Nanobody design against a Nostocales SDR family oxidoreductase

The target was an NAD(P)-dependent oxidoreductase of the short-chain dehydrogenase/reductase (SDR) family from Nostocales, and the sequence used may represent only one domain. The site lay across its beta strands, a neighbouring helix and nearby loops.

Target sequence: MNHTLKNKRALITGGSRGIGAAIVKRLASVGADIALTYTSSPNQANEVVQAAEALGVQALAIQTGHKSFY

Starting nanobody, 125 residues: DVQLVESGGGLVNPGGSLRLSCAASGRTFTLGITGWFRQAPGKEREFVVAILYDGRTFDAVSLEGRFTISRDNAKNTVYLQINSLRPEDTAVYYCASNRVDAAGRARDLDLYRYWGQGTLVTVSS

Predicted structure:
């Protein structure tokens, strides 16, 4: 596996499921550190973060866009 | 791969103020949420305040706004300003963080992956 994106950081919107999660894992596999956004499931986001970490990169999941907290 | 160290605790008079620091080391650019918790003798650890990756903050309503979190990204340090201290604020204060930023879970201990060892704040009676 090439690490052509080592020391680069990618931002993936909707990265906790579906196509977004696949993109995260692909970019992690070539060495990119990951920031992903998600809307509704911290547990799914954490699974993707852990998968990226298992590929040797760092990852951050940011919950976006969706609520007033009173 | 991330370590958190609290400092700034000590003995303080009622009505006083104190600023605690949480210094982060390691790969800190990927940290999301950072929060402060406290544990008084004989009680469970409880949520105080948190700051999200984007700077939004959440605090425990029962603390009546006396606790303010801030962040200095250049120093990789998060601060807790405590005002109008009361004897019931006596506790060990912990900072905590994770690589997942989840506003709706800021109060949940189980969200936080990294923890400091704590700093003791004693408010004299």

Numbering runs sequentially along each chain, without an antibody scheme. Every structure and binding outcome here came from computation, with nothing measured. Each variant was built on the best design so far, called the reference, and compared with it.

The first variant changed binder Tyr53 to Phe in CDR2 and Gly104 to Asp in CDR3. Neither old residue had known contacts, since the starting nanobody could not be placed reliably. Of the two designs, the predicted better binder was the variant, which became the reference. Phe53 packed on target Leu60 and Ile62, a nonpolar patch that plausibly suited the ring, and Asp104 hydrogen-bonded to target Gln63. Either substitution could have helped.

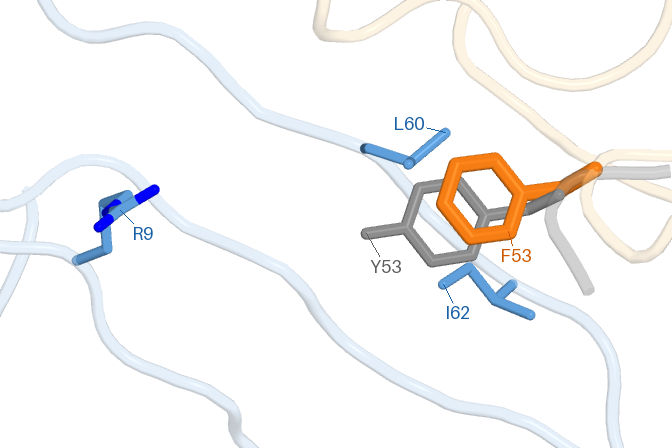
Tyr53 to Phe beside target Arg9, Leu60 and Ile62, with the old side chain gray, the new one orange and target residues blue. Here and below, any dashes link polar atoms that lie close in one sampled model; the discussion ignores those that don't recur across predictions.

In CDR3, Arg105 to Pro was paired with Leu111 to Ile. Arg105 had packed on target Pro42 and hydrogen-bonded to Asn43, while Leu111 only grazed Pro42. With these substitutions, affinity would probably decrease, and the reference was kept. The variant had no dependable pose. Proline cannot donate a hydrogen bond and restricts the backbone, either of which might have unsettled the loop.

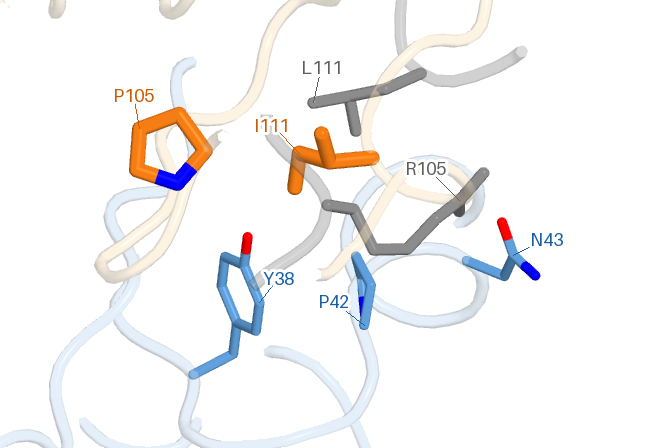
Arg105 to Pro and Leu111 to Ile near target Tyr38, Pro42 and Asn43.

CDR1 then received Phe29 to Arg and Gly32 to Ala. Phe29 had rested on target Gln58, and Gly32 had brushed Leu60. There was reason to expect stronger binding, so both were carried forward. Ala32 lightly touched target Leu60 and Ala61, and binder Val100 gained packing on target Pro42, Ala45 and Ala61. Arg29 sat near the like-charged target Arg9, which hardly explained a gain, so better seating of CDR3 may have mattered more.

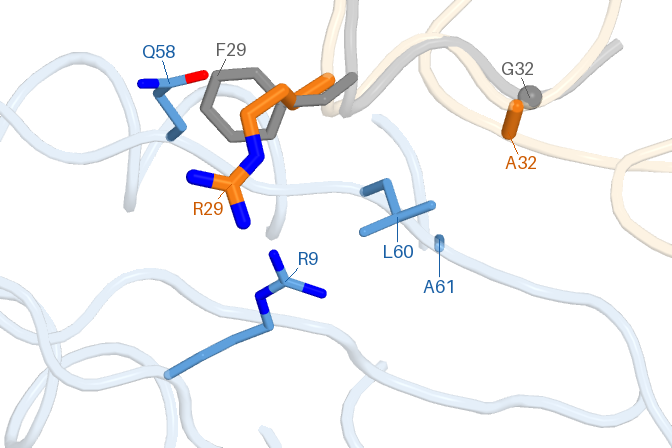
Phe29 to Arg and Gly32 to Ala with target Arg9, Gln58, Leu60 and Ala61.

Arg29 to Tyr came with Phe53 to Ile, replacing the charge near target Arg9 and the ring on Leu60 and Ile62. The reference was by far the better predicted binder. Tyr29 packed on target Arg9 and Gln58 and hydrogen-bonded to Asp33, but Ile53 reached only Ile62, and binder Asp104 lost its bond to target Gln63. Reduced cover of the nonpolar patch may have outweighed the tyrosine's contacts.

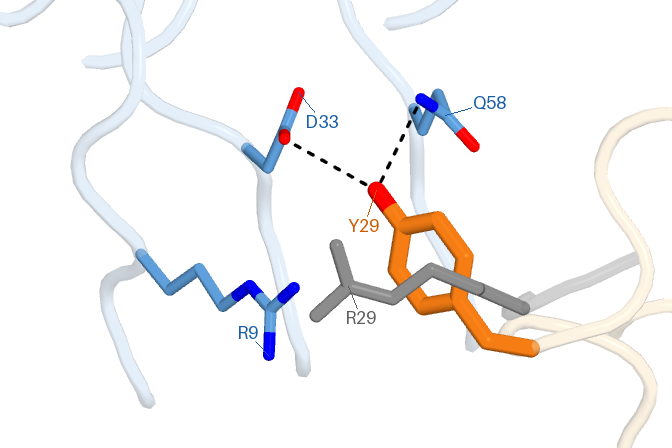
Arg29 to Tyr with target Arg9, Asp33 and Gln58.

Ala102 to Met and Arg105 to Val were tried in CDR3, where Ala102 packed on target Pro42 and Arg105 now only skimmed Pro42 and Asn43. Affinity was predicted to fall steeply, and both were dropped. No reliable complex emerged. Methionine may have been too long for the space beside Pro42, though the valine could have contributed.

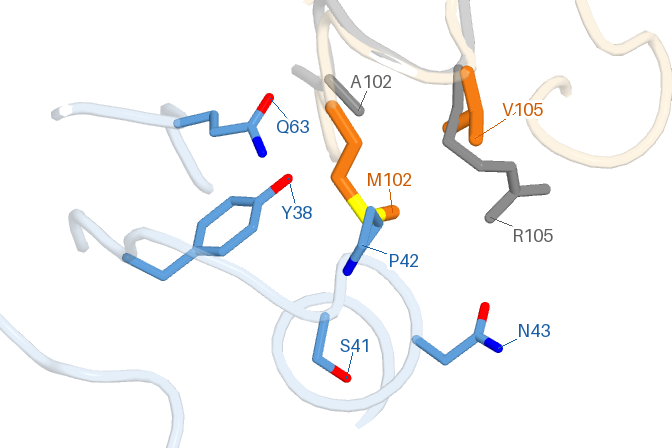
Ala102 to Met and Arg105 to Val, overlaid on the reference pose near target Tyr38, Pro42, Asn43 and Gln63.

The next variant combined Ala32 to Tyr with Arg113 to Tyr. Ala32 had lightly touched target Leu60 and Ala61, and Arg113, in CDR3, had formed a salt bridge with target Glu53. Much weaker binding was to be expected, so the reference stayed. The model could not settle on a pose. Crowding against the strand and loss of the charge pair were both plausible causes.

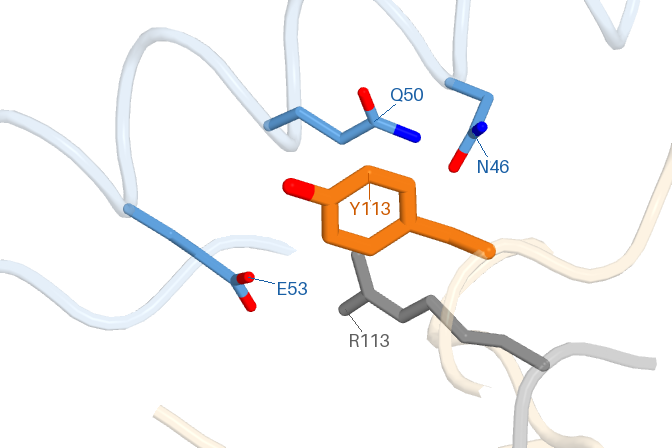
Arg113 to Tyr near target Asn46, Gln50 and Glu53.

Thr30 to Ser accompanied Phe53 to Trp. Thr30 had packed on target Gln58, Ala59 and Leu60, and Phe53 on Leu60 and Ile62. The variant was the better predicted binder and became the reference. In a shifted pose, Trp53 added target Leu11 and Ala35 to the ring's contacts, and Ser30 hydrogen-bonded to the backbone of target Ala59. Binder Arg27, Thr28 and Arg29 gained hydrogen bonds to target Val57, Gln58 and Asn7, respectively, although binder Val100 lost some packing. A broader ring and a smaller polar residue probably suited the sheet and its edge.

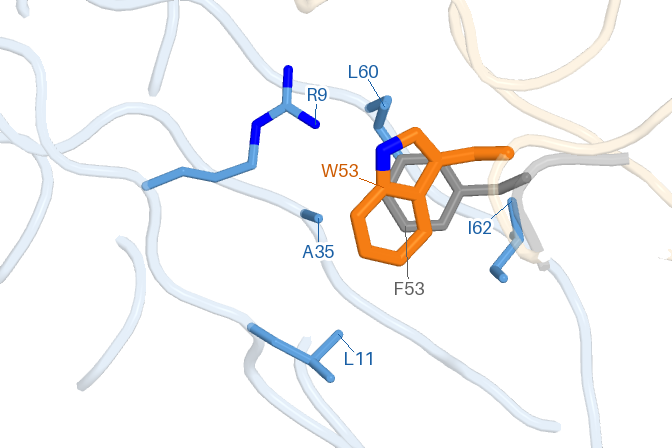
Phe53 to Trp with target Arg9, Leu11, Ala35, Leu60 and Ile62, the old binder overlaid on the new pose.

Arg27 to Val in CDR1 was paired with Arg107 to Phe in CDR3. Arg27 had hydrogen-bonded to the backbone of target Val57 and packed on Gln58, while Arg107 lay against target Tyr70. With this pair, affinity would probably drop sharply, and neither was kept. The variant's placement was uncertain. Valine lacks arginine's reach and hydrogen-bond donors, but its effect could not be separated from that of Phe107.

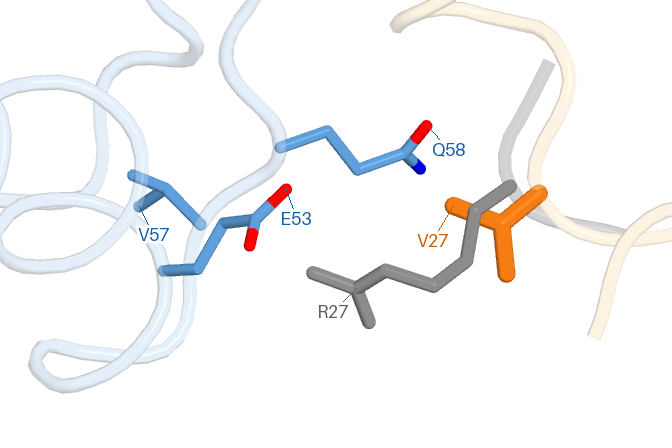
Arg27 to Val near target Glu53, Val57 and Gln58.

Arg29 to Pro and Leu31 to Ile followed. Though still near target Arg9, Arg29 now formed a salt bridge with Asp33 and hydrogen bonds with Asn7 and Gln58, whereas Leu31 just brushed target Leu60. There were grounds to expect weaker binding, and the reference stood. Ile31 kept the light touch, but Pro29 made no lasting contact, and binder Arg27 and Thr28 lost their hydrogen bonds. Proline probably disturbed the loop's fit along the strand.

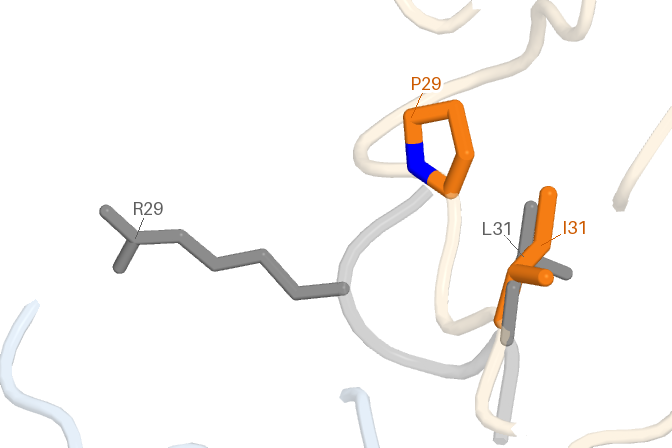
Arg29 to Pro and Leu31 to Ile, with the old binder overlaid on the new pose and no target residue close enough to draw.

Leu31 to Thr was combined with Val100 to Ile. Leu31 had grazed target Leu60, while Val100 in CDR3 packed on Asn46, Val49 and Ala61. The predictions favored the reference by a wide margin. Thr31 still grazed Leu60, but Ile100 packed on target Tyr38 and Asn46, leaving Val49 and Ala61, and binder Arg27 and Thr28 lost their bonds. The extra carbon may have fitted poorly between helix and strand, or the polar Thr31 may have altered CDR1.

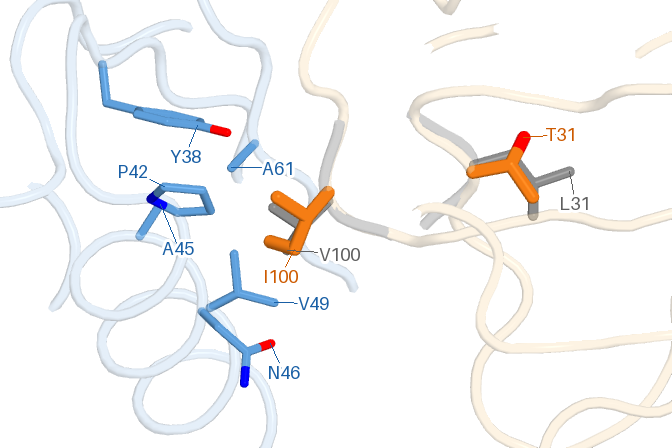
Val100 to Ile and Leu31 to Thr with target Tyr38, Pro42, Asn46, Val49 and Ala61.

Ser30 to Trp came with Phe58 to Arg in CDR2. Ser30 had bonded to the backbone of target Ala59, and Phe58 had skimmed target Ser68. Affinity was expected to decline, so both were set aside. The pose shifted, with Trp30 spread over target Asp33, Ile34 and Gln58 through Leu60, and Arg58 brushing target Phe69. Binder Arg27, Thr28 and Arg29 each lost a hydrogen bond, suggesting that the bulky ring gained packing by displacing its neighbours.

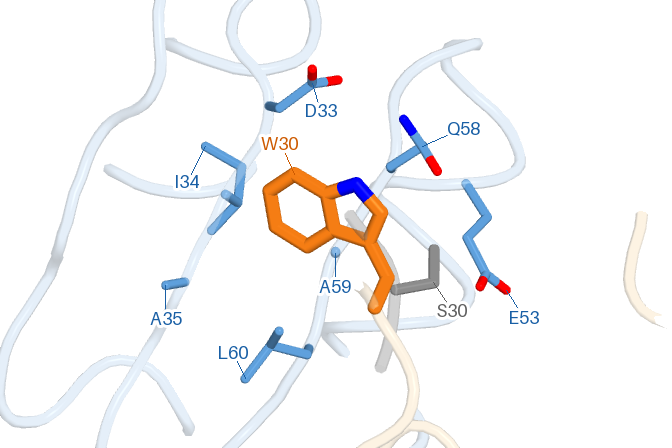
Ser30 to Trp with target Asp33, Ile34, Gln58, Ala59 and Leu60.

Arg29 to Ser and Asp104 to Gly were made together. Arg29 had engaged target Asn7, Arg9, Asp33 and Gln58, while Asp104 by then touched His66 only faintly. There was reason to expect far weaker binding, and the reference was retained. No convincing pose was found. Serine was probably too short to replace arginine's contacts, and glycine may have loosened CDR3.

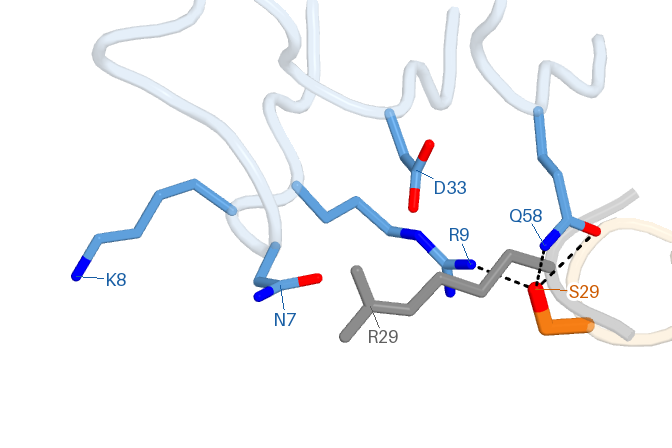
Arg29 to Ser near target Asn7, Arg9, Asp33 and Gln58.

Ala103 to Pro and Leu111 to Phe both lay in CDR3. Ala103 had packed on target His66 and bonded to Gln63 through its backbone, while Leu111 had no persistent contact. Of the two designs, the variant was predicted to bind better and became the reference. Pro103 packed on target Gln63 and His66, and Phe111 stayed clear of the target. Binder Arg99 and Ser30 gained hydrogen bonds to target Asn46 and Glu53, respectively, while Trp53 lost its packing on target Leu11 and Ala35. Proline may have stiffened the loop usefully, though an indirect effect of Phe111 remained possible.

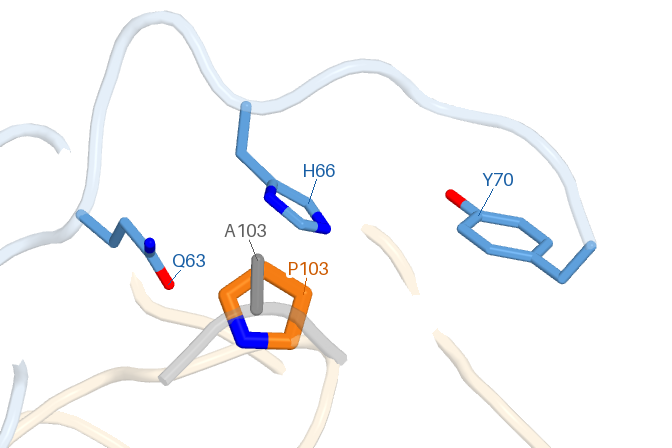
Ala103 to Pro with target Gln63, His66 and Tyr70.

Arg29 to Trp was paired with Asp101 to Ser. Arg29 still had its contacts around target Asp33, and Asp101 in CDR3 bonded to target Tyr38, Ala61 and Gln63 through its backbone. Affinity would probably stay about level, so the reference was kept. Ser101 preserved those bonds. Trp29 retained the backbone bond to target Gln58 and packed on Arg9, Asp33, Ile34 and Leu60, which perhaps compensated for the salt bridge.

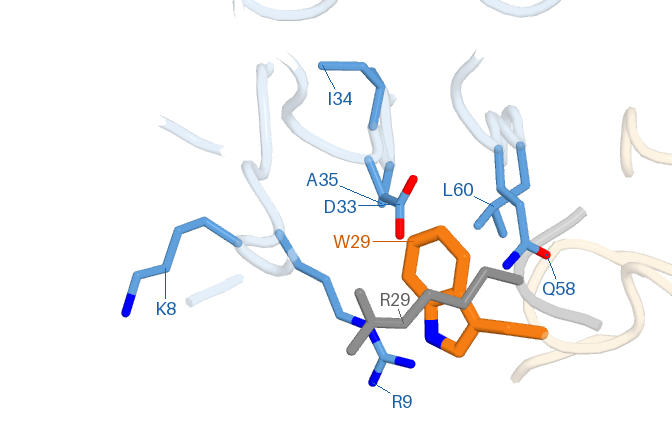
Arg29 to Trp with target Arg9, Asp33, Ile34, Gln58 and Leu60.

Arg29 to Ser was tried again, now with Ser30 to Thr. Besides the arginine's contacts, this involved Ser30's bonds to target Glu53 and the Ala59 backbone. Weaker binding was expected, and both were discarded. Ser29 bonded only to target Gln58, Thr30 packed on the strand without serine's bonds, and binder Arg27 and Thr28 lost theirs. Position 29 seemed to need a large side chain, although threonine may have shared the blame.

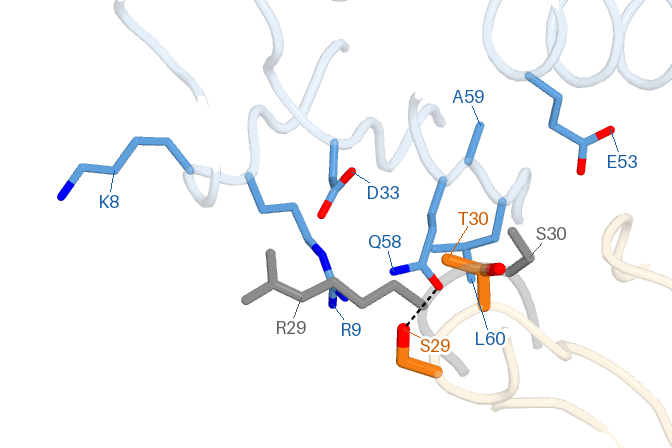
Arg29 to Ser and Ser30 to Thr with target Arg9, Asp33, Glu53, Gln58 and Ala59.

Asp101 to Ala came with Arg105 to Leu. Asp101 had bonded to the target through its backbone, and Arg105 no longer made a regular contact. Neither design emerged as the better predicted binder, leaving the reference in place. Ala101 kept the backbone bonds and packed on target Ile62, while Leu105 grazed Pro42. Position 101 evidently depended little on its charge.

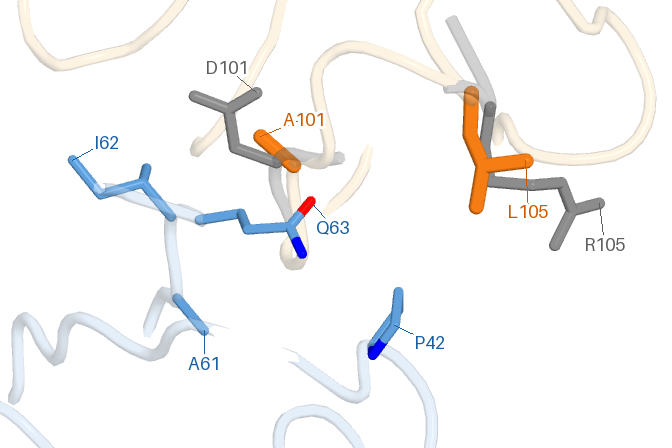
Asp101 to Ala and Arg105 to Leu with target Pro42, Ala61, Ile62 and Gln63.

Arg56 to His in CDR2 joined Arg99 to Asn in CDR3. Arg56 had hydrogen-bonded to target Ser68. Arg99 had lain along the target helix at Asn46, Val49 and Gln50, salt-bridged Glu53 and paired backbones with Ala61. Predicted affinity hardly moved, and the reference stayed. His56 packed on target Tyr70, and Asn99 kept the backbone pairing and hydrogen-bonded to target Glu53. Binder Arg113 took up a salt bridge with that glutamate, possibly offsetting the loss.

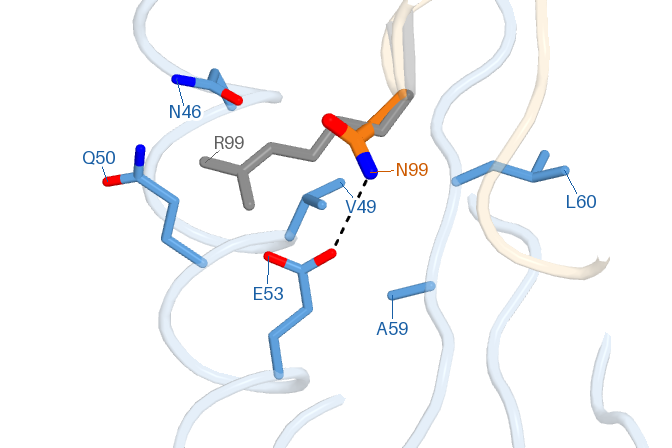
Arg99 to Asn with target Asn46, Val49, Gln50 and Glu53.

Arg56 to Asn and Asp104 to Glu replaced residues that hydrogen-bonded to target Ser68 and His66, respectively. Binding was expected to be neither stronger nor weaker, so neither was adopted. Asn56 had no stable contact, Glu104 brushed target Pro42, Gln63 and His66, and binder Arg99 gained a bond to target Gln50. Neither lost bond appeared essential.

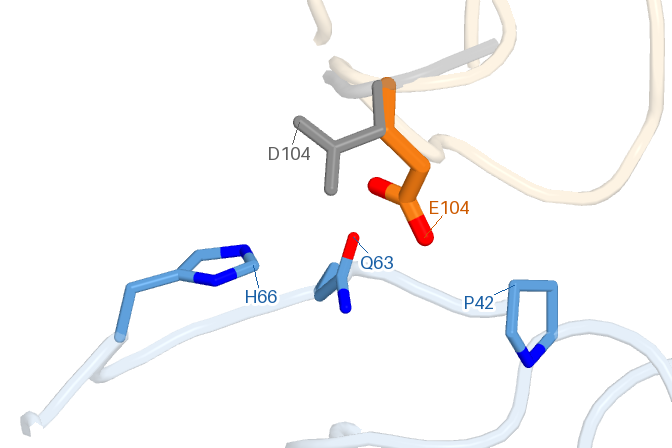
Asp104 to Glu with target Pro42, Gln63 and His66.

Ala102 to Ile and Asp104 to Leu altered the residues that packed on target Pro42 and bonded to His66. The reference was the better predicted binder. Ile102 still met Pro42, but Leu104 held no contact, and binder Val100 lost its own packing on target Pro42. Crowding at 102 or a nonpolar residue at 104 could have been responsible.

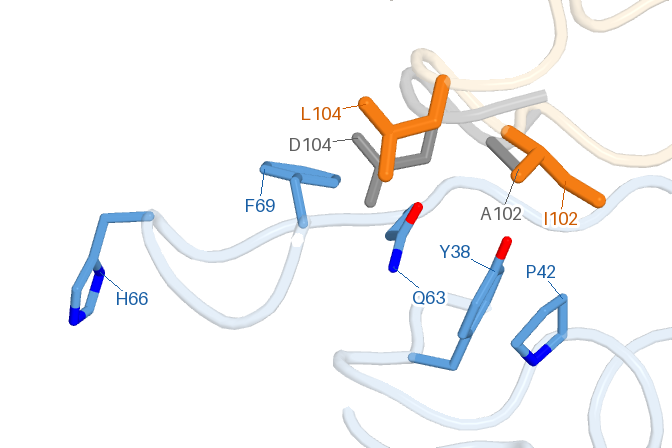
Ala102 to Ile and Asp104 to Leu with target Tyr38, Pro42, Gln63 and His66.

The best design overall carried Phe29 to Arg, Thr30 to Ser, Gly32 to Ala, Tyr53 to Trp, Ala103 to Pro, Gly104 to Asp and Leu111 to Phe. It was predicted to bind far better than the start, with moderate confidence in the modelled interface.

Final sequence: DVQLVESGGGLVNPGGSLRLSCAASGRTRSLAITGWFRQAPGKEREFVVAILWDGRTFDAVSLEGRFTISRDNAKNTVYLQINSLRPEDTAVYYCASNRVDAPDRARDLDFYRYWGQGTLVTVSS

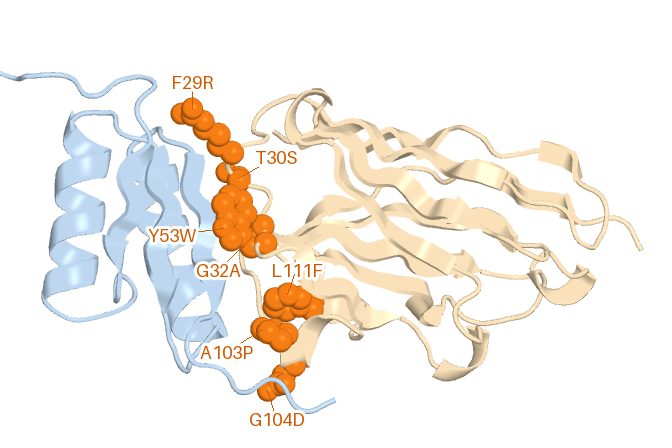
The whole final complex, with the target pale blue, the binder pale orange and side chains that differ from the start as orange spheres.

The predictions favored a binder that followed the target strand from Gln58 to Gln63, with CDR1 at one end and CDR3 pairing with its backbone through positions 99 and 101. Because substitutions came in pairs, individual preferences remained inferences. In CDR1, the favored residues were Arg27 reaching the target Val57 backbone, a large Arg or Trp at 29 near target Asp33, and small residues at 30 and 32. A broad aromatic at binder position 53 suited target Leu60 and Ile62. CDR3 did best with Val100 between helix and strand, Ala102 against target Pro42, Pro103 beside target His66, an acidic residue at 104, and an arginine available for target Glu53. Positions 56 and 101 tolerated the alternatives tried. The predictions argued for avoiding Ser or Pro at 29, a smaller aliphatic residue at 53, and added bulk at 30, 32, 100 or 102.